A series of nanobody mutants against a Streptomyces ANTAR domain-containing protein

The target was an ANTAR domain-containing protein from Streptomyces: MPIDAAAHFPIERQYVAIERDDLLKKIAGLEKEVGQLRQALVSHAVIDQAIGMVITHGRLLPDQGWDVLRTVSQNTNTKVRLIAEQIVQWPYSGRLPQDIQQALEAALARA

The starting nanobody, numbered sequentially rather than by an antibody scheme, was: EVQLVESGGGVVQPGGSLRLSCAASGFSFSFYAMHWVRQAPGKGPEWVSSINPFGTITLYADSVKGRFTISRDNSKNTLYLQMNSLRPEDTALYYCARTGQKSNPPWPSLEYIDYSSQGTLVTVSS

Computed backbone of the complex, before any changes:
């Protein structure tokens, strides 16, 4: 059943309200897109940093570092970016989560 | 099985020096932060020093800063504590310890220790 005419805003105020709401939705969408793009840039940087740490710690060739991270990701069912974040923090935190550490130990032994 | 075996304790005069060693086996030593803890007679355990897995970050209790130096040799799976300018209040059972899974916040906290050695006695007396 339609809402009776006495319950809605006057036409002019209703149009302004609809236009403002549409603009707010567009702004929120753009903010979400910018956030997603920034996250992607950070993810690439942190993964590269983790590769550098892995090849140094394991005395590996640069090409081997990605394969080690991918193997750890597969064996822990954890996104590569999350593993990389843990590895980058490792010198400062002093530890890795046990599942990530065990997988990394195994991957380095096979490399 | 995780094993931590310390050595180097003994009796020394005030102002003297001792070097403690802690040999690790049964785990990937280079993956763990390590700690020295001491327990004086009749007192609870006191954190002394910590070192990160890479040997690049070290921390000390205020009571030992400038006198004690923690180090590690990951190729020998060995942790060290060089103790200089020893004082009678340094008299204690010294033991090494490994960081546990519950590291939060950062070391140094006794809550982070999952394995420790049995201890070596250091006595500083004239």
């Amino acid at each position: 059943m339609p809402i009776d005419a006495a319950a809605h805003f006057p036409i002019e105020r209703q149009y302004v309200a609809i236009e403002r709401d549409d603009l707010l939705k567009k702004i929120a969408g753009l903010e979400k897109e910018v956030g997603q793009l920034r996250q992607a840039l950070v993810s690439h940087a942190v993964i590269d940093q983790a590769i550098g740490m892995v090849i140094t710690h394991g005395r590996l060739l640069p090409d081997q570092g990605w394969d080690v991270l991918r193997t750890v990701s597969q064996n822990t069912n954890t996104k590569v970016r999350l593993i990389a974040e843990q590895i980058v923090q490792w010198p400062y935190s002093g530890r890795l989560p046990q599942d990530i550490q065990q997988a990394l130990e195994a991957a380095l032994a096979r490399a | 099985e995780v094993q931590l075996v310390e050595s180097g304790g003994g009796v020394v005069q005030p102002g003297g020096s001792l070097r403690l060693s802690c040999a690790a086996s049964g785990f990937s030593f280079s993956f763990y932060a390590m700690h020295w803890v001491r327990q004086a007679p009749g007192k609870g355990p006191e954190w002394v020093s910590s070192i990160n897995p890479f040997g690049t970050i070290t921390l000390y209790a205020d009571s030992v800063k400038g006198r004690f130096t923690i180090s590690r040799d990951n190729s020998k799976n060995t942790l060290y504590l060089q103790m200089n300018s020893l004082r009678p209040e340094d008299t204690a059972l010294y033991y090494c310890a490994r960081t546990g899974q519950k590291s939060n916040p950062p070391w140094p906290s006794l809550e982070y220790i999952d394995y420790s050695s049995q201890g070596t006695l250091v006595t500083v007396s004239s």

Nothing was measured in a lab, so every structure and outcome here is a computed prediction.

The first mutant combined F31S, S103W and W107M, and it ranked far worse than the start. The binder's Phe31 had rested against the target's His57, Trp90, Leu96, Gln101, Leu104 and Glu105, while its Ser103 and Trp107 had hydrogen-bonded to target Arg95 and Ser93, respectively. Serine probably could not fill the largely hydrophobic site of Phe31, but the mutant could not be placed reliably, and any of the mutations may have contributed. The start remained the incumbent.

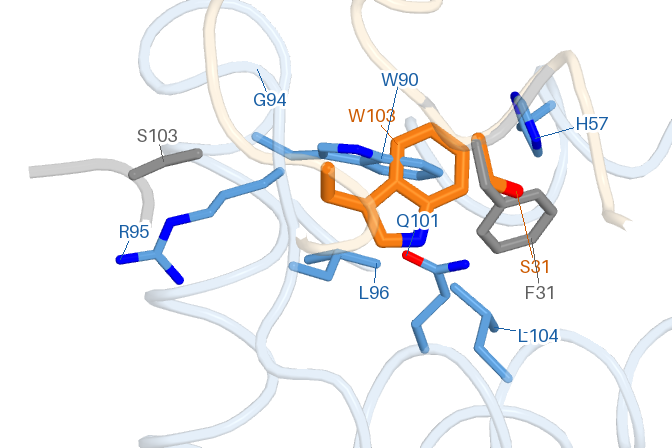
F31S and S103W are laid onto the earlier pose, with old side chains gray, new ones orange, and target residues including Trp90, Arg95 and Leu104 blue. These views use one predicted model apiece and draw its polar contacts as dashes; some don't hold up in repeat predictions, and the text doesn't count them.

With A33D, Q101S and W107E, the predicted effect was negative. Binder Ala33 had sat against Gly94 in a target loop, beside Trp107's contact with Ser93, while the binder's Gln101 only grazed target Arg95 and Gln98. No dependable complex emerged. Partly burying acidic groups here may have been costly, despite the nearby arginine.

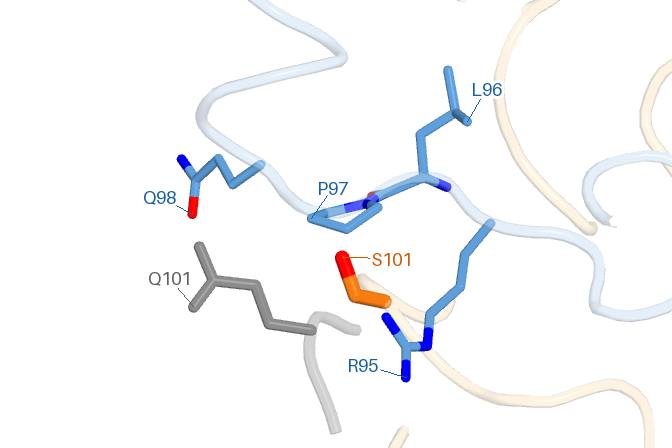
Q101S is overlaid on the earlier pose near target Arg95 and Gln98.

Next came S28K, Y32N and W107F, which came out far behind in the prediction. Each removed a hydrogen-bonding side chain from the binder: Ser28 had bonded to target Glu105, Tyr32 to target Gln101, and Trp107 to the backbone of target Ser93. Lysine might seem a good partner for glutamate, but the modelled arrangement was too uncertain to show a salt bridge.

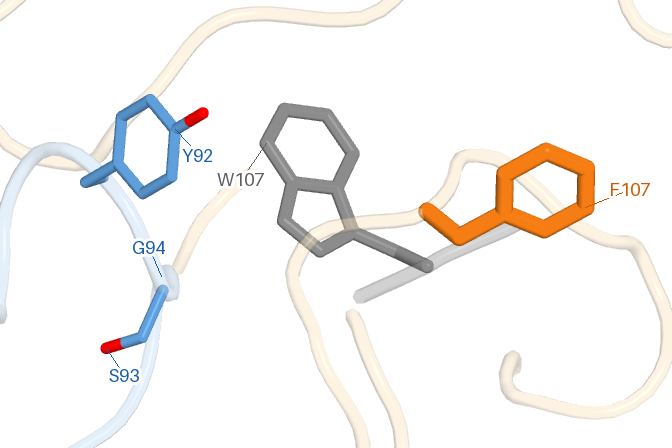
W107F appears beside target Tyr92, Ser93 and Gly94.

For Y32T, P53Y and Q101S, predicted affinity was much lower. Binder Pro53 had nestled against target Trp90 and Gly94, where tyrosine may be too bulky, and threonine was probably too short to keep Tyr32's bond to target Gln101. Without a trustworthy placement, both explanations remained guesses.

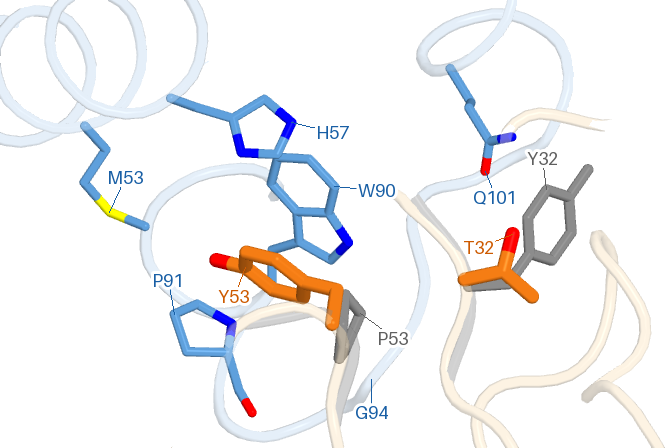
P53Y and Y32T are superimposed on the earlier pose, with target Trp90, Gly94 and Gln101.

The mutant carrying S28N, I57L and W107Q ranked far worse. On the binder, Ser28 had met target Glu105, Ile57 had leaned on target Tyr92, and Trp107 had covered target Ser93. Although asparagine and glutamine can form hydrogen bonds and leucine is hydrophobic, no clear binding mode survived, suggesting that shape mattered as well as chemical class.

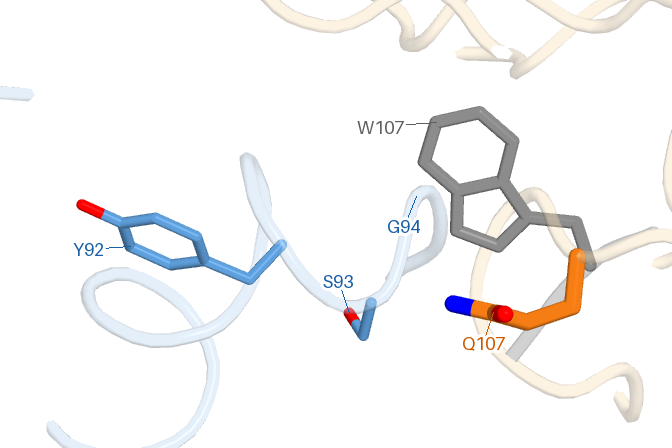
W107Q is laid onto the earlier pose alongside target Tyr92, Ser93 and Gly94.

The single mutation F31W came out ahead in the prediction. The larger ring kept most of the phenylalanine's target partners, leaving His57 and reaching Leu108, and the residue's backbone hydrogen-bonded to target Trp90. Around target Arg95, binder Tyr32 gained packing and the Thr99 backbone gained a hydrogen bond, although the Ser103 backbone lost its bond and Arg98 brought a like charge close. Binder Ser28 also stopped packing against target Glu105. The gain may have come from the ring's fit or from this wider adjustment. This mutant became the incumbent.

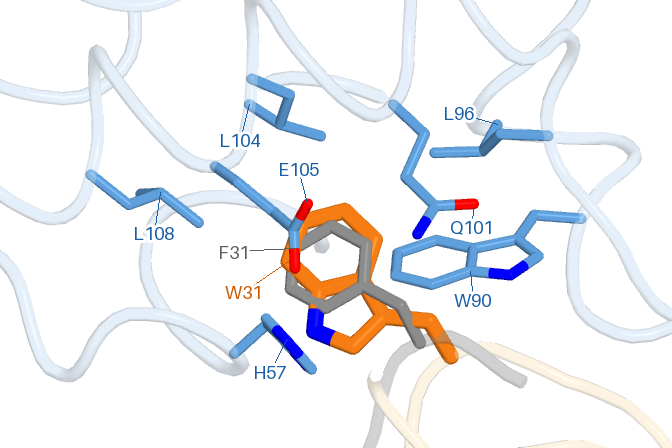
F31W is shown among target His57, Trp90, Leu96, Leu104 and Leu108.

On that background, Y32F, F54Y and T99H had a strongly negative predicted effect. Binder Tyr32 lost the hydroxyl available for bonding to target Gln101, while Phe54 gained one where it had faced the nonpolar target residues Met53, Trp90 and Pro91. Binder Thr99 had lain against target Arg95. The new geometry was unresolved, but misplaced polarity and crowding were both plausible.

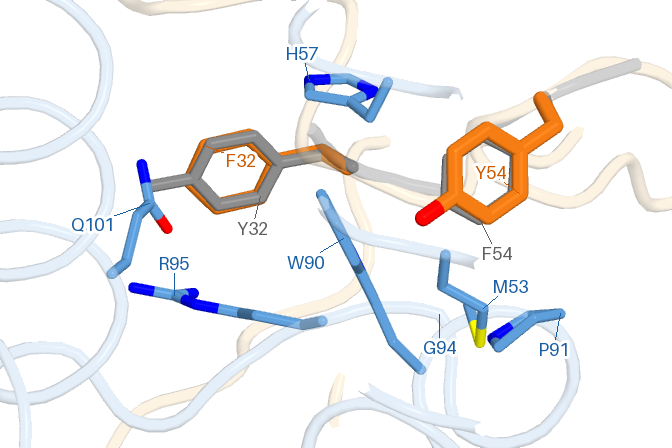
F54Y and Y32F are overlaid on the earlier pose, near target Met53, Trp90, Arg95 and Gln101.

P53N, F54V and Q101Y together fell far behind in the prediction. The binder's Pro53 and Phe54 had covered target Gly94, Met53, Trp90 and Pro91, and its Gln101 had by now formed a hydrogen bond to target Arg95. The mutant found no convincing position, perhaps because a polar residue and a smaller one covered that hydrophobic surface poorly.

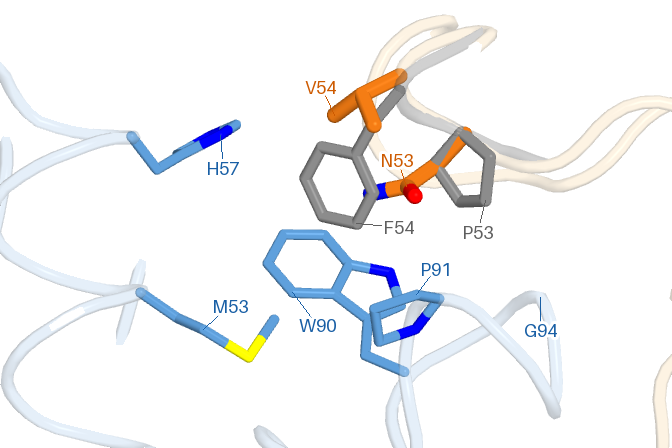
F54V and P53N are set on the earlier pose against target Met53, Trp90, Pro91 and Gly94.

With F29L, W31F and Q101T in place, predicted affinity was far lower. Phenylalanine at binder position 31 had been workable in the start, so its return seemed unlikely to explain fully why this mutant could not be placed. Threonine may have fallen short of target Arg95, and binder Phe29, which had no lasting target contact, may have supported its own loop.

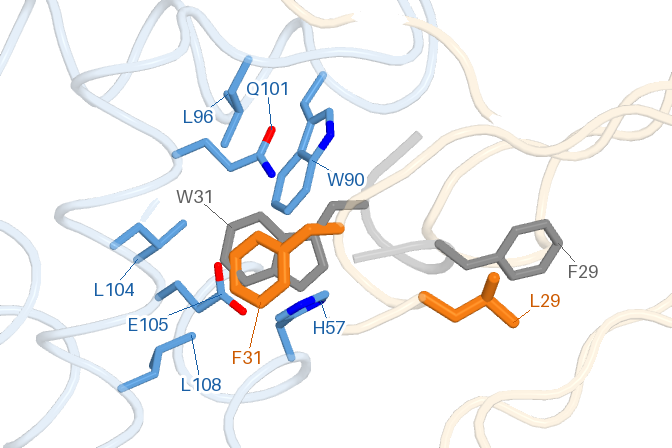
W31F and F29L are shown with target His57, Trp90, Leu104 and Leu108.

Y112A alone ranked far worse. Binder Tyr112 had made no consistent contact with the target, yet the alanine mutant gave no reliable complex. The contacts did not explain this result.

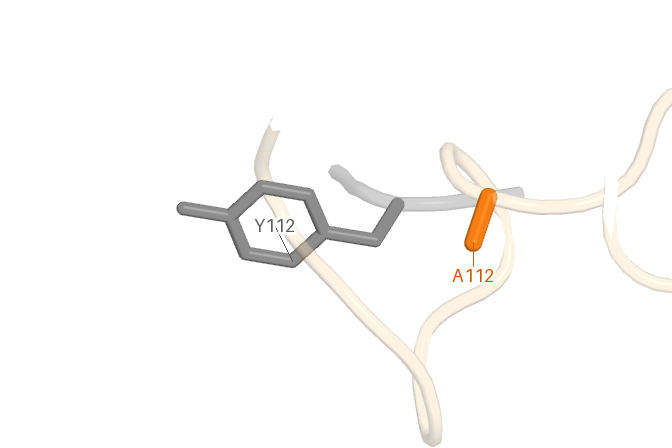
Y112A is shown with no target residue close enough to draw.

The predicted effect of G100T was strongly negative. Binder Gly100 had only brushed target Arg95, and with threonine the binding mode became uncertain. Glycine permits tight turns and close approaches, so a branched side chain may have distorted the loop.

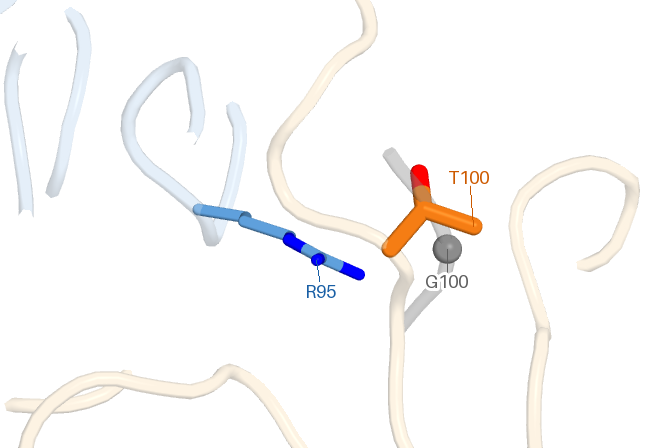
G100T is superimposed on the earlier pose next to target Arg95.

A mutant with F54W, I57V and S103T came out behind in the prediction. Binder Trp54 kept the packing against target Met53, Trp90 and Pro91, and added packing and a hydrogen bond with His57. However, the binder's shorter Val57 lost target Tyr92, and Thr103 lost the serine's bond to the target Ser93 backbone. Those losses may have outweighed any benefit of the larger ring.

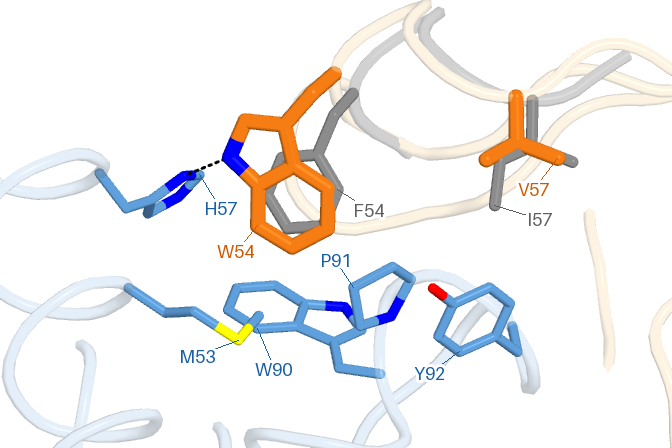
F54W and I57V appear with target Met53, His57, Trp90, Pro91 and Tyr92.

Combining W31F, A33F and Q101S gave much lower predicted affinity. Binder Ala33 had been close enough to target Gly94 for their backbones to hydrogen-bond, and a rigid aromatic ring may have forced them apart. The bond from binder Gln101 to target Arg95 was also at risk, though no credible structure was available to check either idea.

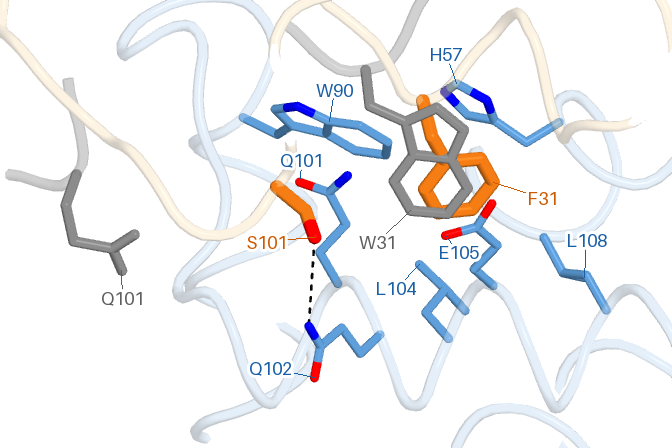
W31F and Q101S are shown with target Trp90, Gln101, Leu104 and Leu108.

Then came S30N, W31F and P105V, and this mutant ranked better. Binder Ser30 had lacked a stable partner, whereas Asn30 lay against target His57 and hydrogen-bonded with it, involving the backbone of each residue. Binder Pro105 had skimmed target Tyr92 and Ser93, whereas Val105 made a backbone bond to Arg95, perhaps helped by release of proline's constraint. Phe31 retained the tryptophan's packing partners, including Leu108, but not its bond to Trp90.

Elsewhere, binder Ser28 regained packing against target Glu105, and binder Gln101 bonded to the target's own Gln101. Binder Ala33 lost its hold on Gly94, and Tyr32 its packing against Arg95. No mutation could be credited alone, and all three passed into the new incumbent.

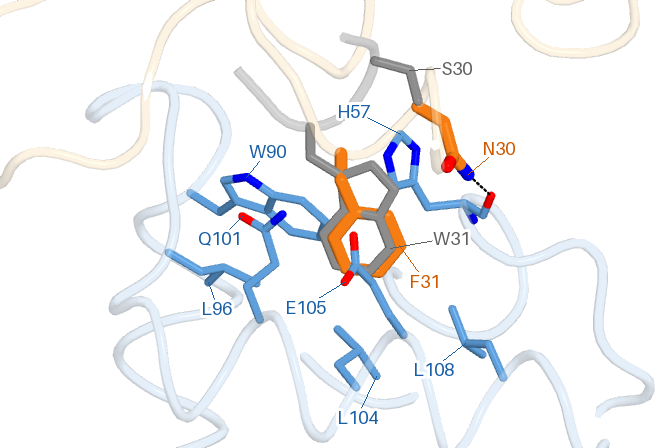
W31F and S30N appear among target His57, Trp90, Leu96 and Leu108.

F54V by itself came out far behind in the prediction. Binder Phe54 had spanned target Met53, His57, Trp90 and Pro91, and valine left no well-defined complex. Since valine is also hydrophobic, this isolated change suggested that the site needed the reach and flat face of a ring.

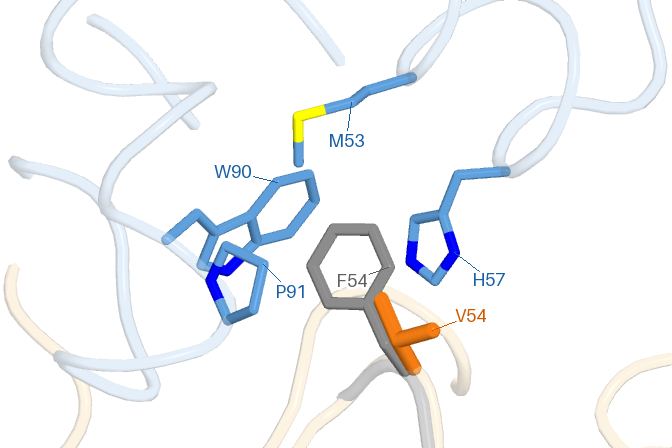
F54V is laid onto the earlier pose facing target Met53, His57, Trp90 and Pro91.

With N30D, predicted affinity was lower. Binder Asp30 still lay against target His57 and bonded to it through its own backbone, but the bond to the histidine's backbone disappeared. Asparagine's amide can donate a hydrogen bond to a carbonyl and charged aspartate cannot, which probably explained the loss. Renewed packing of binder Ala33 against target Gly94 did not compensate.

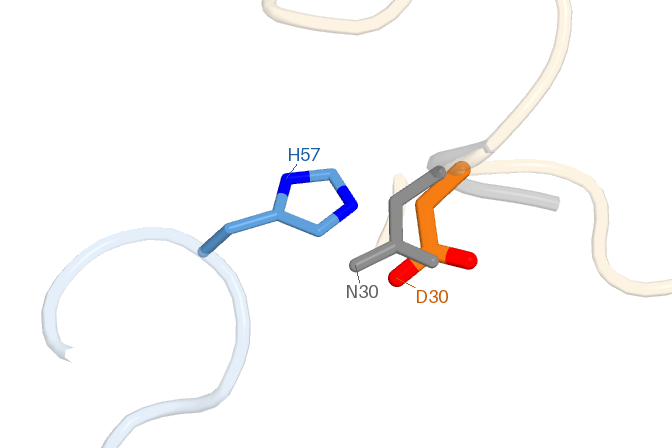
N30D is shown beside target His57.

The combination of F31T, P53Y and V105Q ranked far worse. Binder Phe31 had filled the site lined by target Trp90, Leu96, Leu104 and Leu108, while binder Pro53 had fitted against target Trp90 and Gly94. Threonine may have been too small for the first site and tyrosine too large for the second. Binder Val105 had bonded to target Arg95 through its backbone, as glutamine could in principle, but the complex was too poorly defined to tell.

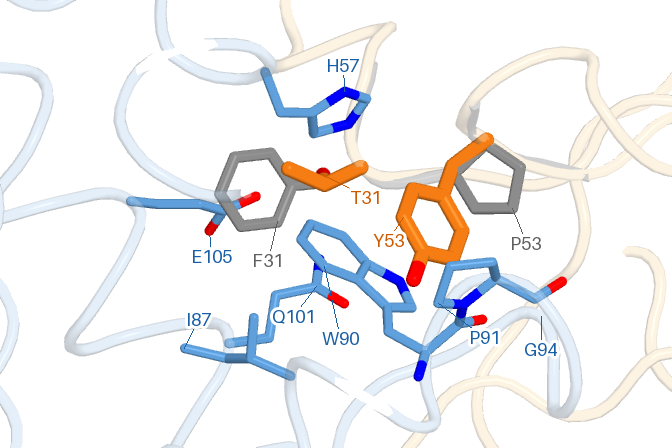
F31T and P53Y are overlaid on the earlier pose, with target His57, Trp90, Gly94 and Gln101.

For A33M, Q101S and Y112A, the predicted effect was positive. Binder Met33 only grazed target Ser93 and Gly94, Ser101 gave up the bond to target Gln101, and Ala112, like the tyrosine, had no regular target partner. Binder Trp107 also lost packing against Gly94. These contacts did not account for the gain. Y112A had been strongly unfavorable alone on an earlier incumbent, so its effect apparently depended on the surrounding sequence. All three mutations were kept.

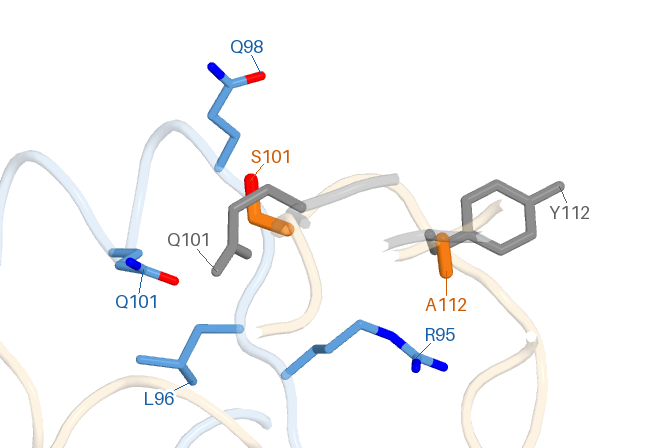
Q101S and Y112A are shown with target Arg95, Leu96, Gln98 and Gln101.

That mutant was the best of the series, and its sequence was: EVQLVESGGGVVQPGGSLRLSCAASGFSFNFYMMHWVRQAPGKGPEWVSSINPFGTITLYADSVKGRFTISRDNSKNTLYLQMNSLRPEDTALYYCARTGSKSNVPWPSLEAIDYSSQGTLVTVSS

It differed from the start by S30N, A33M, Q101S, P105V and Y112A. It ranked far better than the start, and its interface was predicted with moderate confidence.

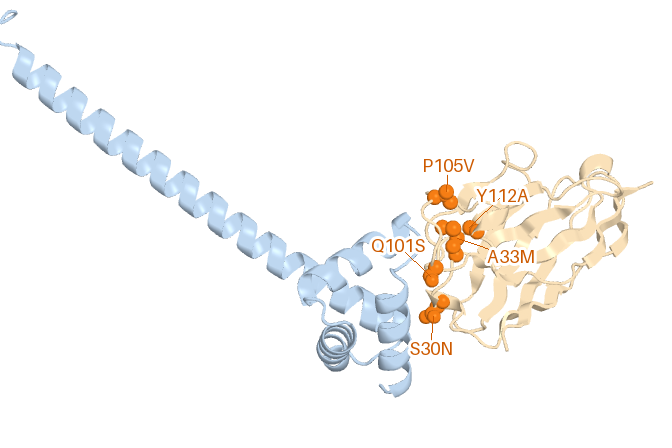
The whole final complex is shown with the target pale blue, the binder pale orange, and the side chains that differ from the start as orange spheres.

Taken together, the predictions favored a binder with two aromatic side chains around the target's Trp90. One was phenylalanine or tryptophan at position 31, reaching target Leu96, Leu104 and Leu108. The other was phenylalanine at 54, over target Met53 and Pro91, accompanied by a compact proline at 53 and an isoleucine at 57 against target Tyr92. Around this core, the favored polar contacts ran from an asparagine at 30 to target His57, from a tyrosine at 32 to target Gln101, and from the binder backbone at 103 and 105 to target Arg95.

The clearest things to avoid, according to the single mutants, were valine at binder position 54, aspartate at 30 and threonine in place of Gly100. Small polar residues at 31, aromatic rings at 33 or 53, and replacements of Trp107 also fared poorly, though only ever alongside other mutations. Alanine at 112 appeared in both a worse mutant and a better one, so even a position away from the target had to be judged in its own sequence context.